Nanobody edits against an Rha family transcriptional regulator

A tryptophan on a helix marked this site on an Rha family transcriptional regulator from Enterobacterales, with other aromatic residues and several charged ones around it. The binder was a nanobody, numbered here sequentially along its chain. All structures and effects on binding came from computer prediction, and none was measured.

Target sequence: MQSTTKSLLDDQLVDMKFIVNYSGMTDKWFYKLMKLNRFPKGIKLGSNRRWFKSEVEAWFQERVDESPK

Starting nanobody: QVQLQQSGGGLVQAGGSLRLSCAASGRTDGGFMMGWFRQAPGKEREFVGGIIWGPGLTTYADSVRGRFTISRDDAKATVYLQMNSLKPEDTAVYYCATDTEFGRLRVLEDYDIWGQGTQVTVSS

This is the structural model for those sequences.
């Protein structure tokens, strides 16, 4: 048996500061994309917002991999 | 407004190498991506390769994978396209491009700002 299962123990929660540092873009840029449904909304934890690191990385990879239509 | 200035190009024998440069100027916002496209006579403009600036993620069209390499110089706001093992089929006008907001690296329609183009000619 060999299977790949993603769980919370295999992933990290990151904040907007991480995303800004990783991308080189601004927080305002990402909030705009969220309003347009073009960036993941993440998880609200009270007044804070977090994303799974894997979903952020996957979003960037989609920008790289997505073929023209 | 952002402007892209291209340099490099020229005539080379098959099997040779060239390096193209694309320098951005007038940028007051961070860039998200830079792409390279090419257009041969009588053909549509096609994706060659591109880079997402922040993480340095690159991708390439299948026809050039393993032969072309994209790199960058952040201090000069410049992207390079190193073209090795050139074939006559690589003959085209090469364009760099970038976006003003966000986009998909491989999608021509997502690029708003284009360089002037540079001719690459590969003789057999």

At the start, the binder's F32 in CDR1 rested against the target's M25, W29, W59, F60 and R63. CDR2 covered target Y22, F60 and V64, while CDR3 ran from target W29, L33 and R38 across to E66. Each variant was built on the running best and compared with it, and all edits were to the binder.

G31I replaced a CDR1 glycine that grazed target M25. Relative to the starting design, it seemed to favor complex formation in the prediction, and it was kept. The isoleucine still only grazed M25, but binder F102 gained contact with target W59 and R63. Any benefit was probably indirect, perhaps through the shape of the loop.

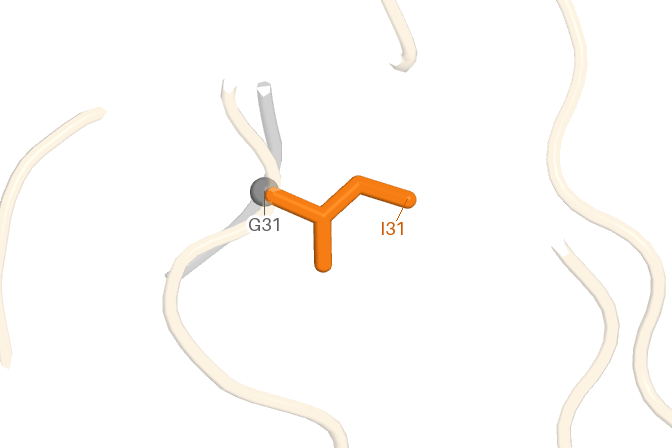
G31I, with no target residue near enough to draw; close-ups show the old side chain in gray, the new in orange and target residues in blue. Throughout, dashed lines are the polar contacts of just the one model drawn; the text goes by what most predictions agree on, which may be fewer bonds.

R106L and V107A changed CDR3 residues that lightly touched target E66, with R106 also brushing V64. The variant lost much of its predicted affinity and was dropped. No reliable bound arrangement emerged. Removing a positive charge beside a glutamate was a plausible cause, though the edits were not separated.

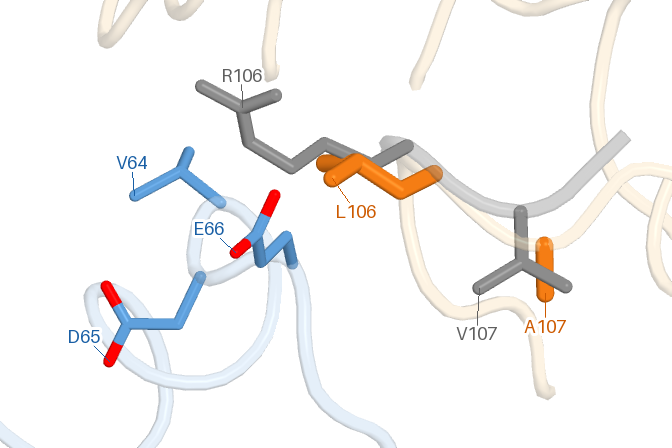
R106L and V107A with target V64, D65 and E66.

F32Y, I52Y and L105I came together. Binder F32 occupied the aromatic patch, I52 in CDR2 lay against target F60, and L105 in CDR3 touched target V64 and hydrogen-bonded to R63, backbone to backbone. The prediction flagged a possible large affinity loss. The binder could not be placed with confidence. The tyrosines may have crowded a greasy surface or buried their hydroxyls, but no single edit could be blamed.

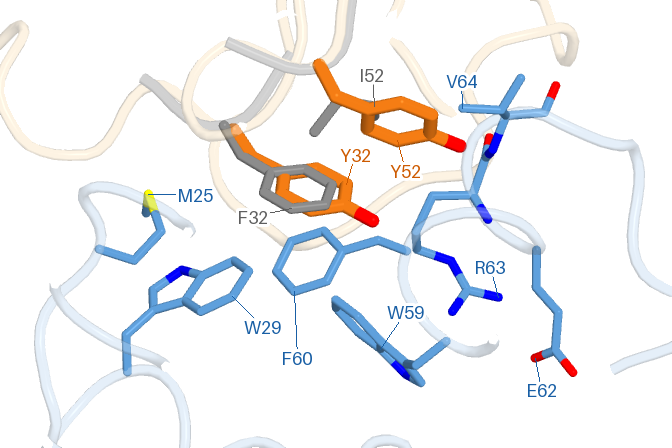
F32Y and I52Y laid onto the earlier design's pose, with target M25, W29, W59, F60, E62, R63 and V64.

T59R replaced a CDR2 threonine resting on target V64. Relative to the running best, it seemed to disfavor the modelled complex and was set aside. The arginine kept V64, hydrogen-bonded to target Q61 and formed a salt bridge with target D65. Binder I52 also reached V64, but F102 lost target W29. Exposed polar contacts often yield little because water competes for them, and these may not have offset the shift elsewhere.

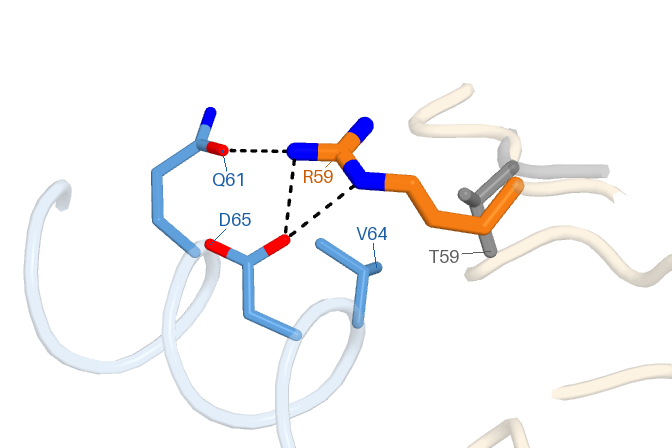
T59R with target Q61, V64 and D65.

F32V and L105I altered the ring against target M25, W29, W59, F60 and R63 and the leucine beside target V64. Predicted affinity fell sharply, and neither edit was retained. The model found no dependable placement. Valine was probably too short to span the patch, although L105I could have contributed.

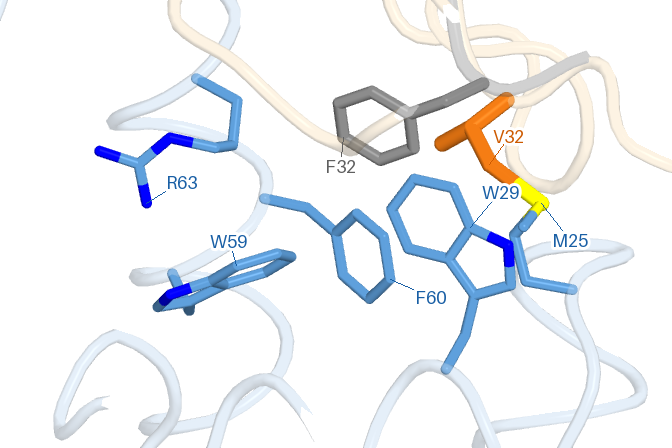
F32V with target M25, W29, W59, F60 and R63.

G54H added a ring at a CDR2 glycine that skimmed target Y22 and S23. It drew a flag for a possible large loss of predicted affinity and was discarded. The complex had no trustworthy geometry. The loop may have lacked room here, or needed a backbone bend that glycine adopts most easily.

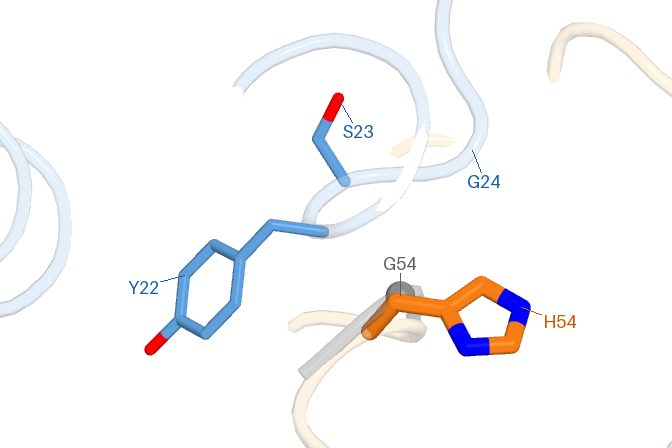
G54H with target Y22, S23 and G24.

F32I changed only the phenylalanine in the aromatic patch. Against the running best, it appeared to disfavor complex formation strongly in the prediction. No convincing bound structure resulted, and F32 stayed. Hydrophobicity alone was apparently insufficient, since a branched side chain lacks the reach and flat face that a ring offers to target W29, W59 and F60.

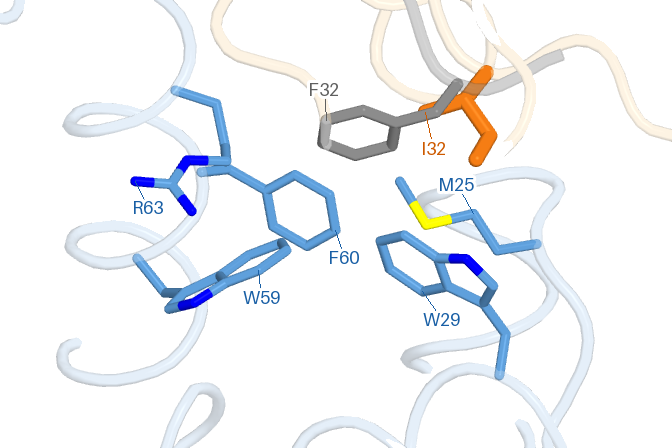
F32I with target M25, W29, W59, F60 and R63.

F102G removed a CDR3 ring that pressed against target W29, L33, R38, W59 and R63. The variant gained predicted affinity and became the running best. The glycine's backbone hydrogen-bonded to target R63. Binder E101 traded its backbone bond to target W29 for one to R38, and binder T100 took over the bond to W29. The ring, for all its contacts, may have kept the main chain from settling against these hydrogen-bond donors.

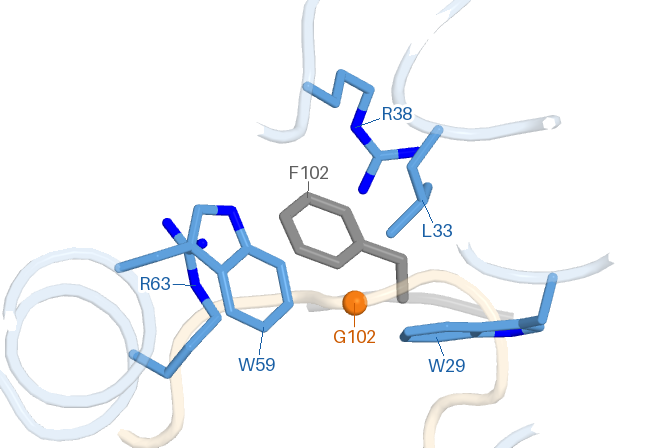
F102G with target W29, L33, R38, W59 and R63.

L57I and G102Q changed a CDR2 leucine on target V64 and the glycine bonded to target R63. The pair was flagged for a possible drop in predicted affinity and was not kept. I57 only brushed target Y22, F60 and V64, while Q102 leaned on target W29 and L33 without the R63 bond. Binder I52 and R106 gained contacts with V64, but E101 lost its bond to target R38. Looser packing or a displaced CDR3 could each have been responsible.

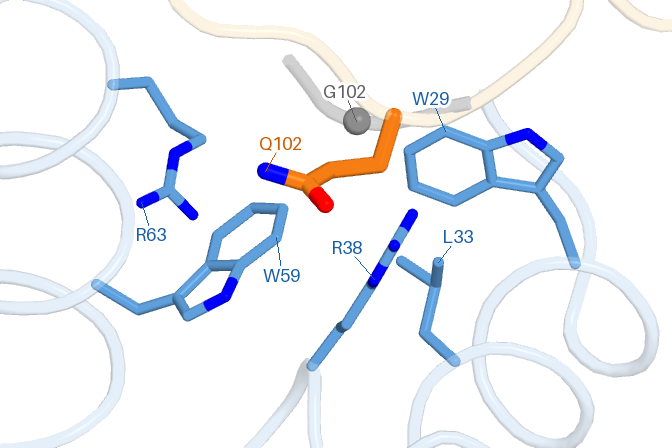
G102Q with target W29, L33, R38, W59 and R63.

G30S and R104L replaced a CDR1 glycine at the fringe of target M25 and a CDR3 arginine lying against target R63. Relative to the running best, they seemed to favor the modelled complex, and both were carried forward. The contacts stayed as they were. Leucine could cover the hydrocarbon stem of R63 without bringing a like charge, and serine might have steadied CDR1, but neither was tested alone.

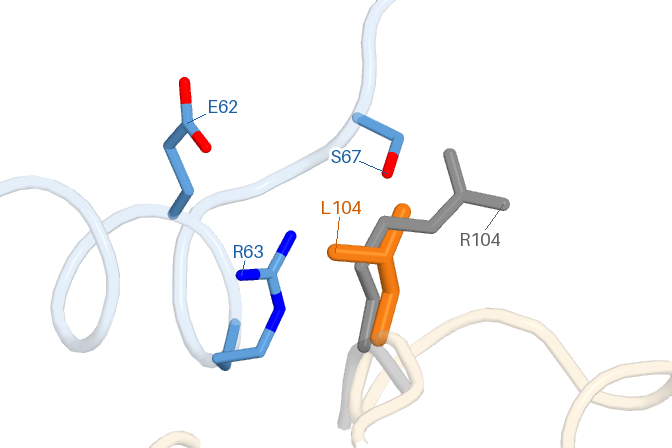
R104L with target E62, R63 and S67.

G54T put a small branched side chain at the glycine near target Y22 and S23. This variant lost predicted affinity, so the glycine remained. Threonine made firmer contact with S23, binder L57 reached target V64, and binder R65 paired with target E66. The backbone bond to target R63 moved from binder G103 to G102. These contacts did not explain the loss, which, as with histidine, suggested a need for glycine's size or flexibility.

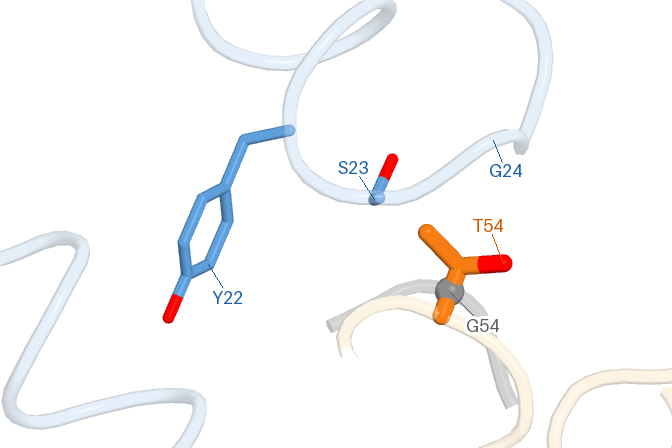
G54T with target Y22, S23 and G24.

M34V changed a CDR1 residue with no lasting target contact. The prediction marked it as a possible neutral edit for affinity, and the running best stood. Valine also stayed clear of the target, consistent with a position outside the interface.

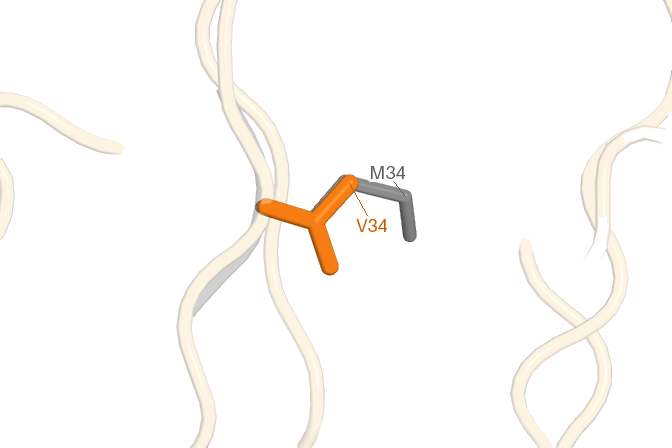
M34V, with no target residue near enough to draw.

F32G stripped away the side chain against target M25, W29, W59, F60 and R63. Compared with the running best, it seemed strongly to disfavor the predicted complex and was dropped. The binder again had no reliable placement. Even with the edits accumulated in CDR3, the interface apparently depended on this ring.

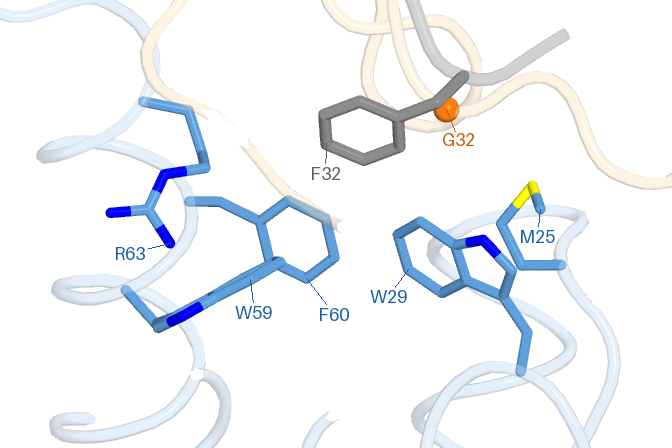
F32G with target M25, W29, W59, F60 and R63.

G102L replaced the glycine, which by then lightly touched target W29, R38, W59 and R63. The variant lost predicted affinity and was not adopted. Leucine nestled against target W29, L33, R38 and W59, and binder L57 and R106 gained contacts with V64. Binder D62 moved away from the like charge of target E66, but T100 lost its backbone bond to W29 and I52 lost R63. As with phenylalanine and glutamine, a side chain here seemed to come at the expense of main-chain hydrogen bonding.

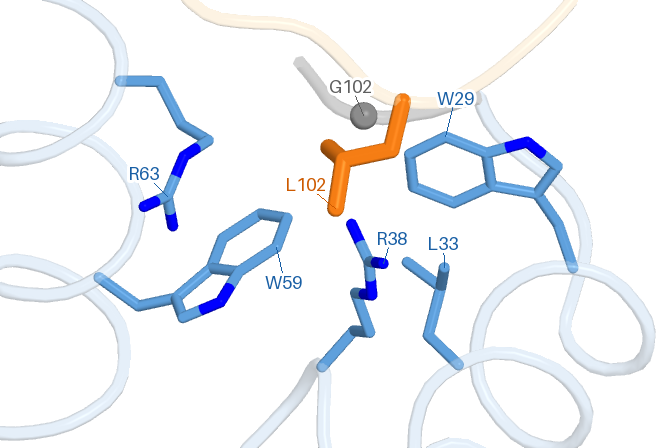
G102L with target W29, L33, R38, W59 and R63.

S30Y enlarged the CDR1 serine at the edge of target M25. It was flagged for a possible loss of predicted affinity, and serine was retained. Tyrosine made no closer contact, and the only addition was a salt bridge from binder R65 to target E66. The contacts left the loss unexplained.

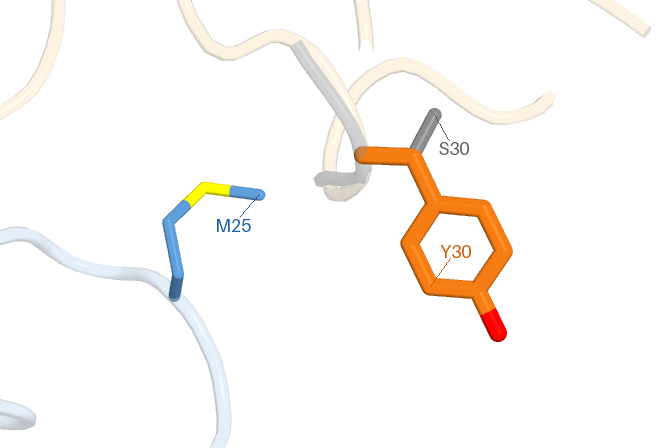
S30Y with target M25.

M34V, L105M and L108R were combined. Of the old residues, only L105 steadily engaged the target, through packing on V64 and its backbone bond to R63. Relative to the running best, the combination seemed to favor complex formation in the model, and all the edits were kept. M105 preserved both contacts, V34 and R108 made no steady ones, and the other backbone bond to target R63 passed from binder G103 to G102. Flexible methionine may have fitted V64 better. M34V had been neutral alone, but the credit could not be assigned.

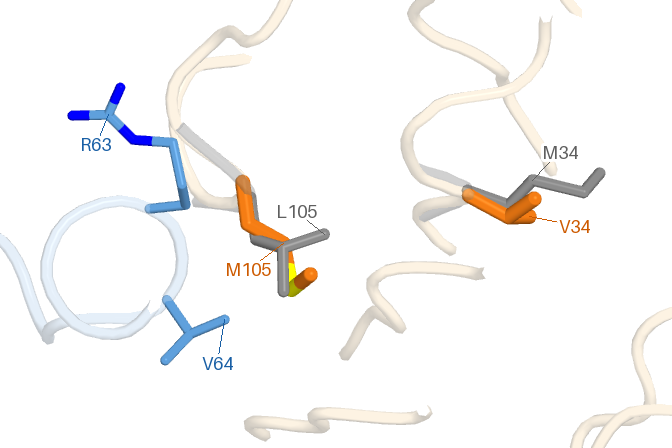
L105M and M34V with target R63 and V64.

That variant was the overall best, with a confidently modelled interface and far better predicted binding than the start. It carried G30S, G31I, M34V, F102G, R104L, L105M and L108R.

Final nanobody: QVQLQQSGGGLVQAGGSLRLSCAASGRTDSIFMVGWFRQAPGKEREFVGGIIWGPGLTTYADSVRGRFTISRDDAKATVYLQMNSLKPEDTAVYYCATDTEGGLMRVREDYDIWGQGTQVTVSS

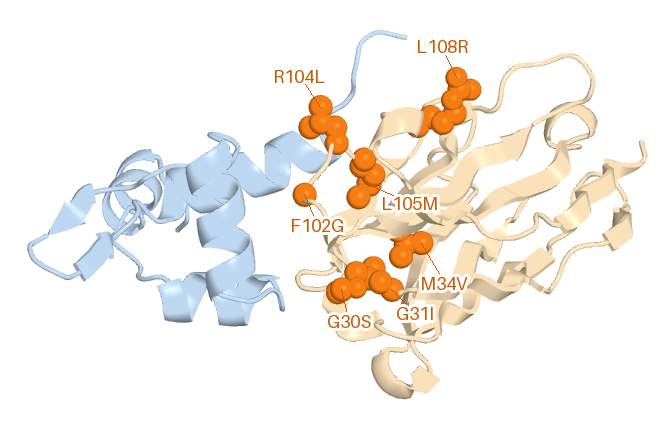
The final complex, with the target in pale blue, the binder in pale orange and side chains differing from the start as orange spheres.

The predictions favored phenylalanine at binder position 32, against target M25, W29, W59, F60 and R63. Beside it, binder I52, P55, L57 and T59 covered target Y22, F60 and V64 with modest, mostly nonpolar side chains, and position 54 did best as glycine. CDR3 was best served by glycine at 102, with the backbone of residues 100 to 102 bonding to target W29, R38 and R63. The favored design also placed hydrophobic L104 and M105 on target R63 and V64, and formed salt bridges from binder E101 to target K32 and from binder R65 and R106 to target E66, though these were not tested individually. The predictions argued against replacing F32, adding side chains at 54 or 102, putting tyrosine at 30 or arginine at 59, and changing R106 and V107 together to leucine and alanine.